# Substitutions in a minibinder for a bacterial aspartic protease

A methionine projects from a strand of the target, a bacterial clan AA aspartic protease of the AF_0612 family, and both interface helices of a 72-residue minibinder lean against it. All structures and changes in binding described here come from computation, not measurement.

Target sequence: MGFVYAMTEVTNVAGDGGCYRASFLVDTGAIDTVIPANELDTIGVARKNKRSYELADGSHVSYDAGYALVRIGGEEVAANVIFGENDTEPLLGVTALESAGFVVDPVNRVLKKVVMPLK

Starting binder sequence: NLEFKALFSELMDLWDEVRERPDDPDVQAQFDEIWDIMSEYQQKGYDEDSEEGQAKLAEIRAKMEALKEALQ

Predicted starting complex, target first:
């Protein structure tokens, strides 16, 4: 079993800043989608709030967060996105994945479109 | 997977050029077509050793070469 990647497009909610395209690592252990901050800035995603995390050594790091349109496998959803380090690998978090109606097929290492439960 | 990974790497190099030409609809359309075909290939999990997989990879290669020509 190996890593799952998804070709993903990201645009600002207004649709007026171009797009960011990349192969995102699908990380079902991550709640939020993480994208290099410079790429989000380039496509005009607005910073709306902050998220803070405690590292293993007890120190803290803070990231800005915003909302973007994320397109995966022909499905587009509005998702919370974290302004990650500029050299970070982009991660597709579980909230965006489930909002687009996908689950991971770990055997075939692909995303499968499914009918999601209402609750 | 090795051939798809190599093609994807090539595509991302071309994206760096294509994104700098927002006013060139031909280049934009050609890139979008390749992106959509490769995304479908990835989502469907084609076996690159199959006839179907090889046919899709050949289509991607041909369109990739056409895009490279258009960018010159």
């Amino acid at each position: 079993m190996g890593f799952v990647y998804a070709m993903t497009e990201v645009t600002n909610v207004a649709g007026d800043g171009g797009c960011y395209r990349a192969s995102f690592l699908v990380d079902t252990g991550a709640i939020d989608t993480v994208i290099p901050a410079n790429e989000l800035d380039t496509i005009g995603v607005a910073r709306k709030n902050k998220r803070s995390y405690e590292l293993a050594d007890g120190s803290h790091v803070s990231y800005d967060a915003g909302y973007a349109l994320v397109r995966i496998g022909g499905e587009e959803v509005a998702a919370n996105v974290i302004f990650g380090e500029n050299d970070t690998e982009p991660l597709l978090g579980v909230t965006a994945l489930e909002s687009a109606g996908f689950v991971v097929d770990p055997v075939n290492r692909v995303l499968k479109k499914v009918v999601m439960p209402l609750k | 997977n090795l051939e798809f990974k190599a093609l994807f790497s090539e595509l991302m190099d071309l994206w760096d050029e294509v994104r700098e030409r927002p006013d060139d609809p031909d280049v934009q359309a050609q890139f979008d077509e390749i992106w959509d075909i490769m995304s479908e290939y990835q989502q469907k999990g084609y076996d690159e050793d199959s006839e179907e997989g090889q046919a899709k990879l050949a289509e991607i290669r041909a369109k990739m070469e056409a895009l490279k020509e258009a960018l010159q």

That methionine is target Met7. Around it lie the binder's Phe8, from helix 1, and Trp35, Met38, Ser39 and Gln42, from helix 2. Target Arg21, on another strand, meets the binder's Trp15, Phe31, Asp32 and Trp35. Each design makes substitutions in the template, the best binder so far, which is initially the starting sequence.

1. How does the design with Phe8 to Ser and Gln43 to Arg compare with the template? Its predicted affinity falls far short. In helix 1, Ser8 keeps contact with target Met7 but loses Ser23. In helix 2, Arg43 rests against target Gly73 and Phe102, which glutamine only grazed. The binder's Trp35 also loses its hydrogen bond to target Glu9. Removing the ring at position 8 probably costs more than any new contact repays.

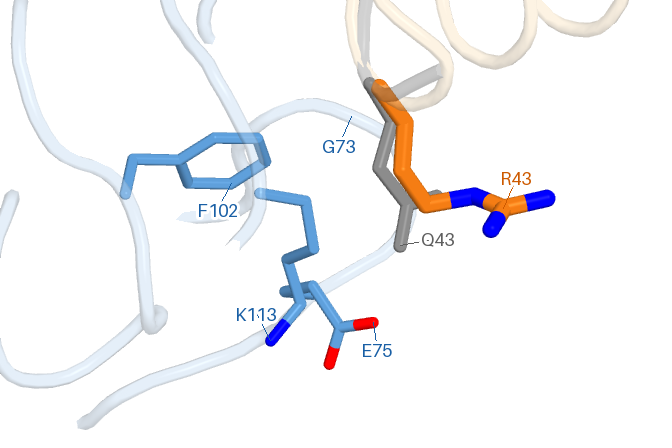
Gln43 to Arg near target Gly73, Glu75, Phe102 and Lys113, with the old binder laid onto the new pose, the old side chain gray, the new one orange and target residues blue. The close-ups each come from a single predicted structure, whose polar contacts are dashed; a bond that most other predictions lack is treated as absent in the text.

2. Do Asp36 to Glu and Gln42 to Phe, both in helix 2, make a stronger binder or a weaker one? A much weaker one, by prediction. Glu36 forms a salt bridge with target Arg71 but stays near the like charge of Glu9. Gln42 touched target Ala6 and hydrogen-bonded to the Met7 backbone, whereas Phe42 merely brushes Tyr5. A phenyl ring cannot make that bond, a plausible source of the loss.

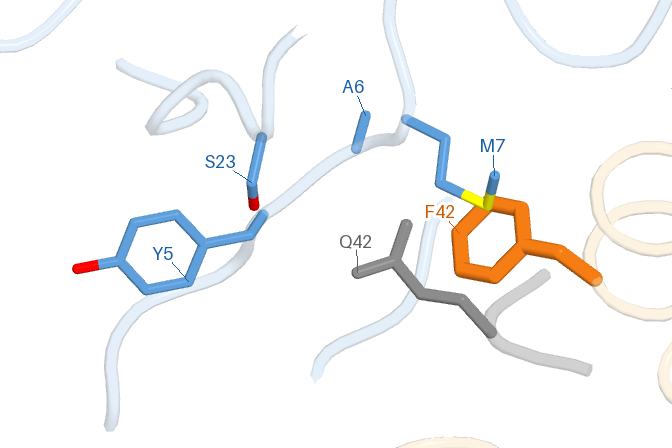
Gln42 to Phe beside target Tyr5, Ala6, Met7 and Ser23.

3. What follows from Phe31 to Leu and Trp35 to Phe? Probably far weaker engagement, with no reliable placement of the binder. In the template, Phe31 lies against target Arg21, while Trp35 spans Met7, Thr8, Glu9, Arg21 and Ala22 and hydrogen-bonds to Glu9. Both replacements are smaller, and phenylalanine lacks the indole NH, so either could be responsible.

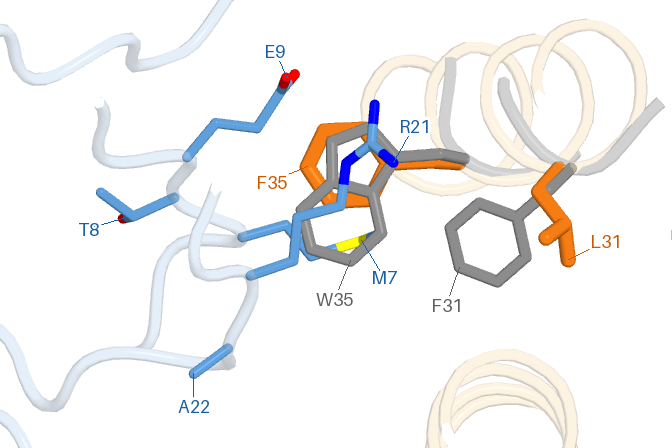
Trp35 to Phe and Phe31 to Leu, laid onto the template's pose, with target Met7, Thr8, Glu9, Arg21 and Ala22.

4. Do Phe8 to Tyr and Phe31 to Trp leave binding intact? No, they are predicted to impair it. Tyr8 keeps the old contacts, adds target Ala22 and hydrogen-bonds to the Ser23 backbone, and Trp31 still meets Arg21. However, the binder's Trp15 loses target Cys19 and Arg21. The larger rings may gain locally while displacing another part of the interface.

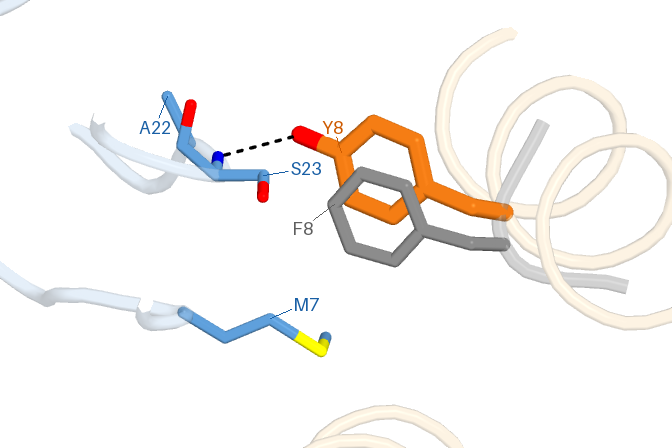
Phe8 to Tyr with target Met7, Ala22 and Ser23.

5. Would Asn1 to Gln and Leu11 to Trp compromise the binder's hold? Yes, severely, according to the prediction, which yields no dependable pose. Asn1, at the chain's tip, has no lasting target contact, and Leu11 in helix 1 only skims target Met7. Crowding by the bulky indole seems the likelier cause.

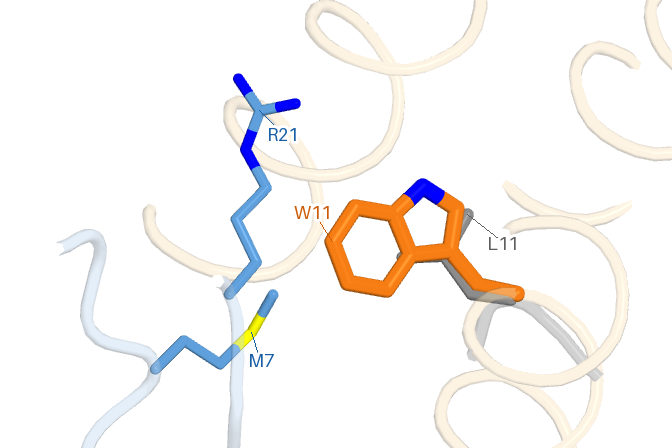
Leu11 to Trp, laid onto the template's pose, near target Met7 and Arg21.

6. How does the design with Phe31 to Val and Asp32 to Gly measure up? It is computed to bind far worse, and its position is uncertain. The substitutions remove both a ring that lies against target Arg21 and a carboxylate that pairs with its charge. Glycine and valine may also destabilize helix 2.

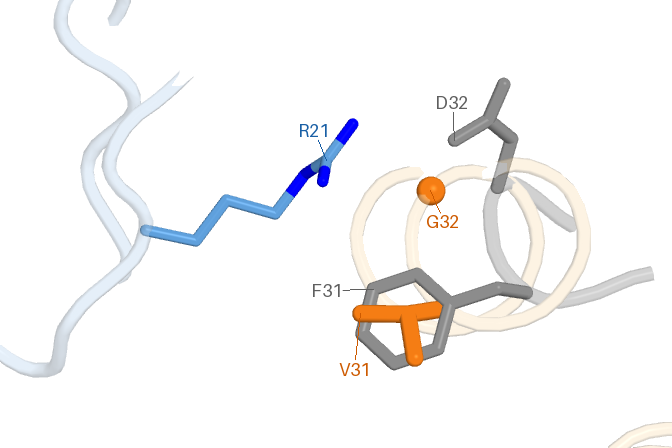
Phe31 to Val and Asp32 to Gly beside target Arg21.

7. Is the binder stronger or weaker with Phe8 to Pro and Arg19 to Lys? Far weaker, as modelled. Pro8 gives up target Met7 and Ser23 and probably distorts helix 1. Further along that helix, Lys19 keeps the positive charge but not the salt bridge to target Glu39, perhaps because it is shorter. The bond from binder Trp35 to target Glu9 disappears too.

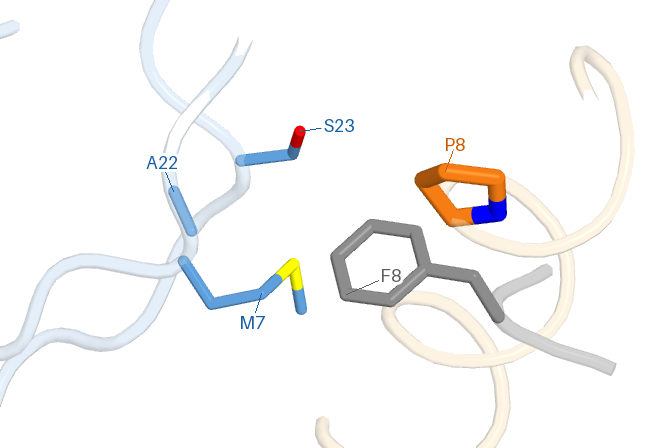
Phe8 to Pro with target Met7, Ala22 and Ser23.

8. What do Phe8 to Ala and Trp35 to Phe mean for engagement? It is expected to weaken greatly, and no convincing pose emerges. Both original rings touch target Met7, so shrinking them together probably uncovers it. Phe35 also cannot donate a hydrogen bond to target Glu9.

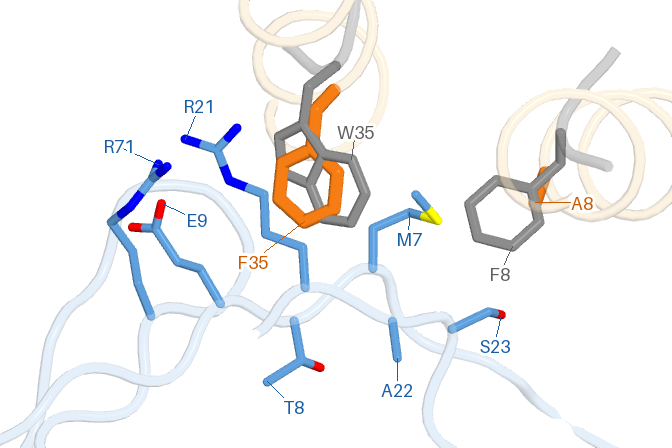
Trp35 to Phe and Phe8 to Ala with target Met7, Thr8, Glu9, Arg21, Ala22, Ser23 and Arg71.

9. Does binding withstand Phe8 to Tyr and Phe31 to Arg? No, predicted binding drops sharply and the binder cannot be placed reliably. Tyr8 accompanied a smaller loss in design 4, which casts suspicion on Arg31. It puts a positive charge where a ring met the positively charged target Arg21.

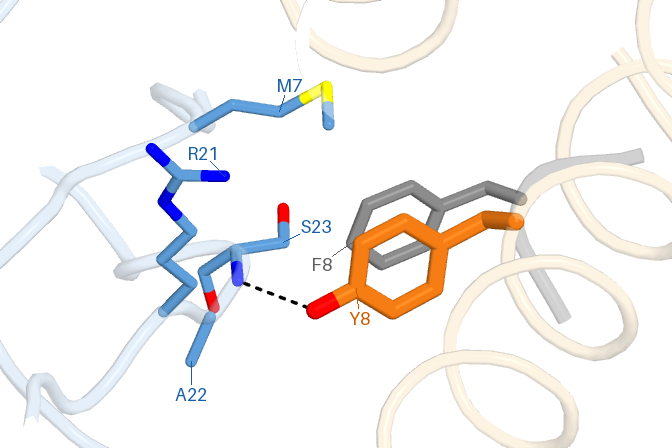
Phe8 to Tyr with target Met7, Arg21, Ala22 and Ser23.

10. Would Gln43 to Ile and Lys44 to Asn loosen the hold? Unlikely; it is predicted to tighten. At the end of helix 2, Ile43 settles against target Gly73 and Phe102, which glutamine hardly reached, and a nonpolar side chain should suit this hydrophobic patch. Neither residue at position 44 holds a target contact, so Ile43 is the likelier contributor, though it is not tested alone. Both substitutions enter the template.

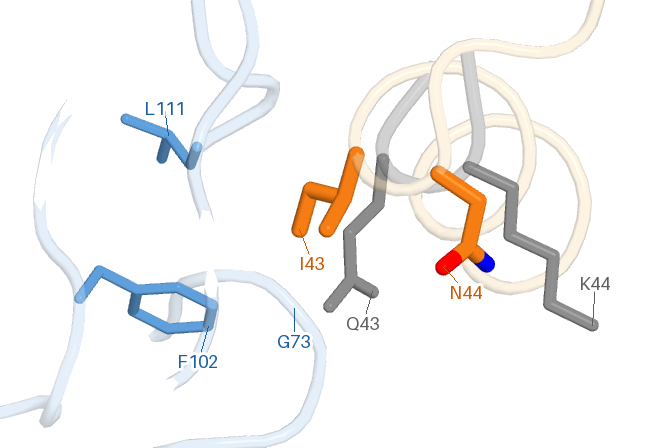
Gln43 to Ile and Lys44 to Asn near target Gly73, Phe102 and Leu111.

11. Where does the design with Phe8 to Thr and Arg19 to Tyr stand against this template? Far below it in predicted affinity, with no trustworthy pose. Threonine offers little surface to replace the ring against target Met7 and Ser23, and neutral tyrosine cannot form a salt bridge with Glu39. Either change could matter.

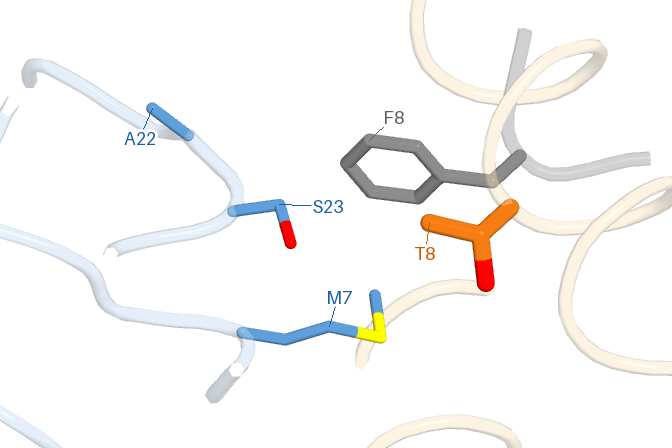
Phe8 to Thr with target Met7, Ala22 and Ser23.

12. Do Trp15 to Arg and Trp35 to Tyr give a stronger or a weaker binder? A much weaker one is predicted, its placement unresolved. Trp15 in helix 1 covers target Cys19 and Arg21, and an arginine there would probably repel the latter. Tyr35 remains aromatic but may not reproduce the indole's breadth or its bond to target Glu9.

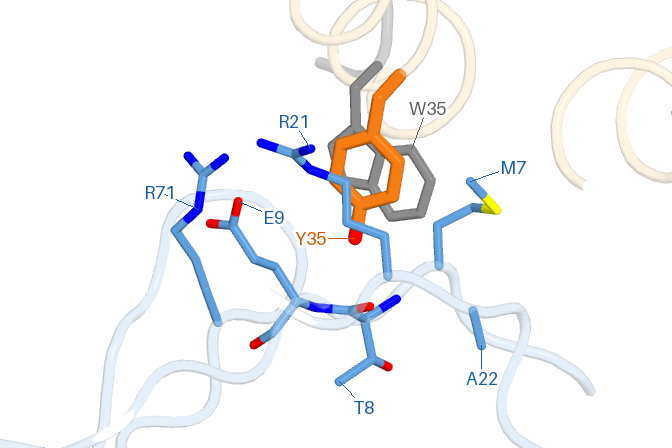
Trp35 to Tyr with target Met7, Thr8, Glu9, Arg21, Ala22 and Arg71.

13. What is the consequence of Arg19 to Ile and Gly45 to Leu? Probably weaker engagement. In the loop after helix 2, Leu45 leans on target Val110, which glycine scarcely touched. But Ile19 forfeits the salt bridge to target Glu39, while binder Trp35 loses target Glu9 and binder Gln42 loses target Ala6. These losses appear to outweigh the gain.

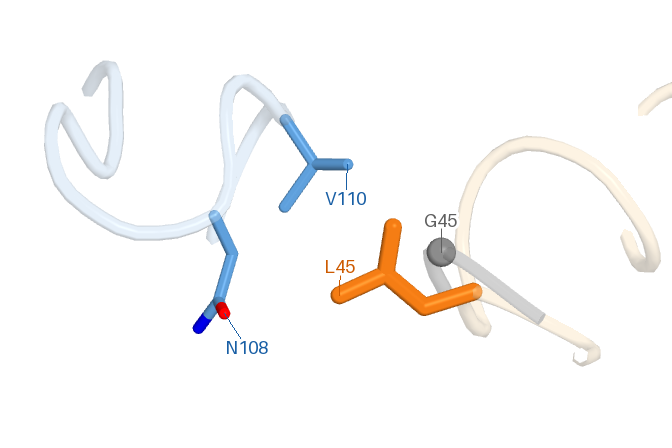
Gly45 to Leu near target Asn108 and Val110.

14. Do Met38 to Gln and Gly45 to Gln preserve binding? Yes, and they are predicted to improve it. Gln38 touches target Met7 as methionine did, Gln45 reaches target Val110, and the binder's Phe4 now meets Met7 too. Unlike design 13, this one gains Val110 without giving up other contacts, which may explain the benefit. Both substitutions join the template.

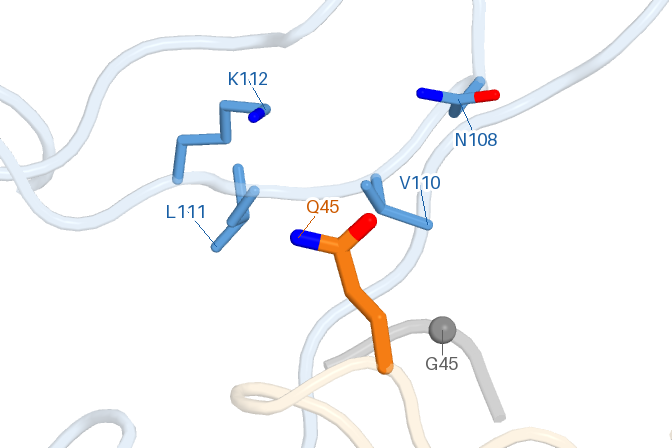
Gly45 to Gln with target Asn108, Val110, Leu111 and Lys112.

15. Would Trp15 to Phe and Glu51 to Pro undermine the hold? Very likely: the computed loss is large and the pose uncertain. Phenylalanine offers less surface to target Cys19 and Arg21. Glu51 makes no steady contact with the target, but proline could disturb helix 3, where it sits.

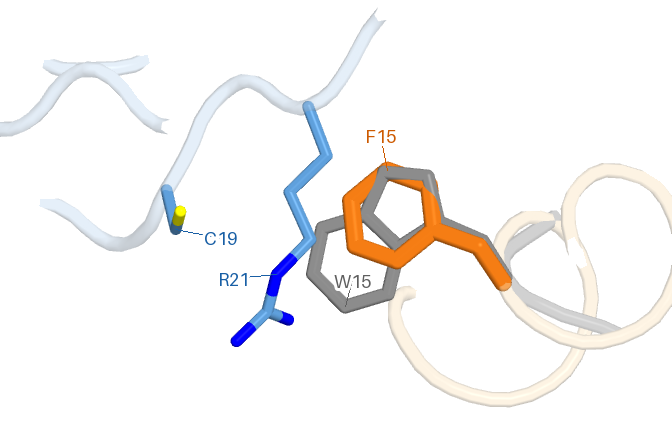
Trp15 to Phe, laid onto the template's pose, with target Cys19 and Arg21.

16. How does the design with Trp15 to Phe and Gln38 to Met compare? It falls well short of the template in predicted affinity. Phe15 retains target Arg21 but misses Cys19, and Met38 still touches Met7. The binder's Phe4 and Ile43 lose target Met7 and Leu111, respectively. A large loss now recurs without the proline, pointing toward the smaller ring at position 15.

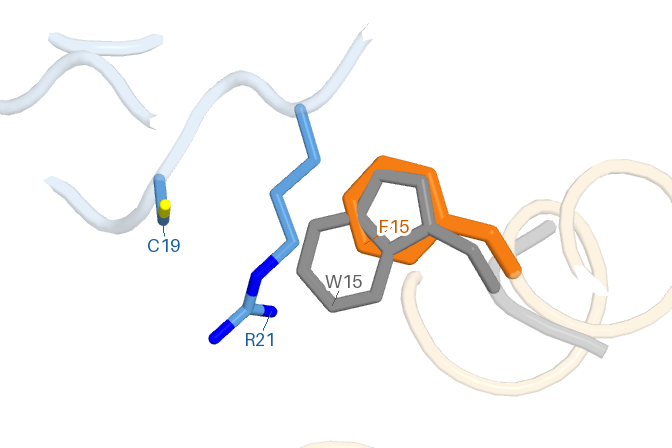
Trp15 to Phe beside target Cys19 and Arg21.

17. Is the binder stronger or weaker with Gln38 to Met and Gln42 to Glu? Neither; it is predicted to bind about equally, so the template stays. In the template, Gln42 hydrogen-bonds to the backbone of target Tyr5 and Met7. Glu42 keeps only the Met7 bond, while touching Ala6 and Met7. Met38 meets target Met7, and the binder's Phe4 again loses it. Met38 thus seems tolerable, further implicating Phe15 in design 16.

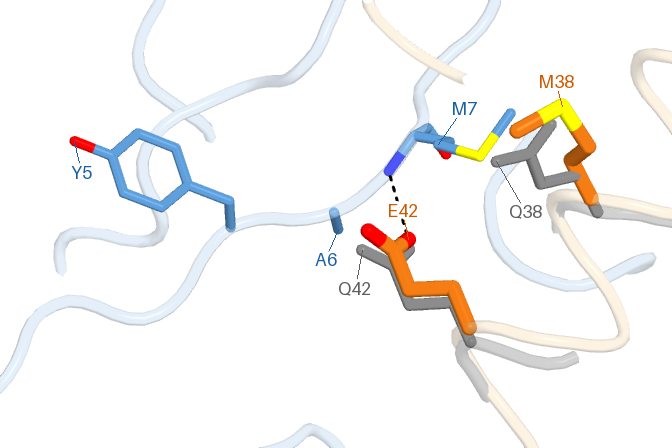
Gln42 to Glu and Gln38 to Met with target Tyr5, Ala6 and Met7.

The best overall is design 14, which carries Met38 to Gln, Gln43 to Ile, Lys44 to Asn and Gly45 to Gln. It is predicted to bind far better than the starting binder, with a confidently modelled interface.

Final binder sequence: NLEFKALFSELMDLWDEVRERPDDPDVQAQFDEIWDIQSEYQINQYDEDSEEGQAKLAEIRAKMEALKEALQ

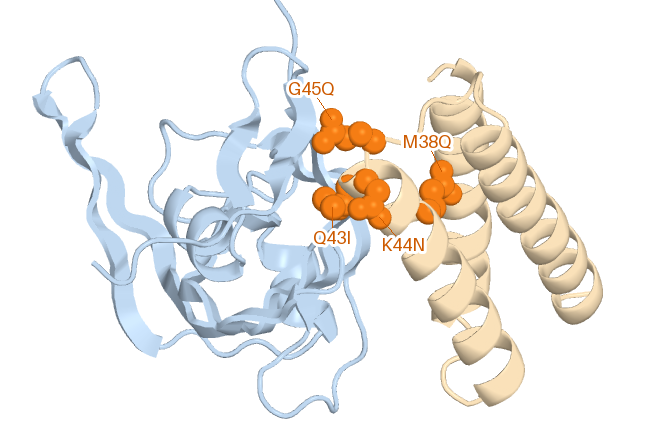
The whole final complex, with the target pale blue, the binder pale orange and side chains that differ from the start as orange spheres.

The predictions favor a binder that encloses target Met7 and Arg21 with aromatic rings: Phe8 at Met7, Trp15 and Phe31 at Arg21, and Trp35 spanning both while bonding to target Glu9. They also favor keeping Asp32 and Arg19 for salt bridges to target Arg21 and Glu39, and a side chain at position 42 that can bond to the Met7 backbone. Position 38 accepts glutamine or methionine. The computed gains come with nonpolar Ile43 against target Gly73, Phe102 and Leu111, and Gln45 against Val110. Since substitutions come in pairs, individual preferences remain inferences, but the predictions argue against shrinking or enlarging the central rings, adding bulk at position 11, placing positive charge beside target Arg21, and putting proline or glycine into the helices.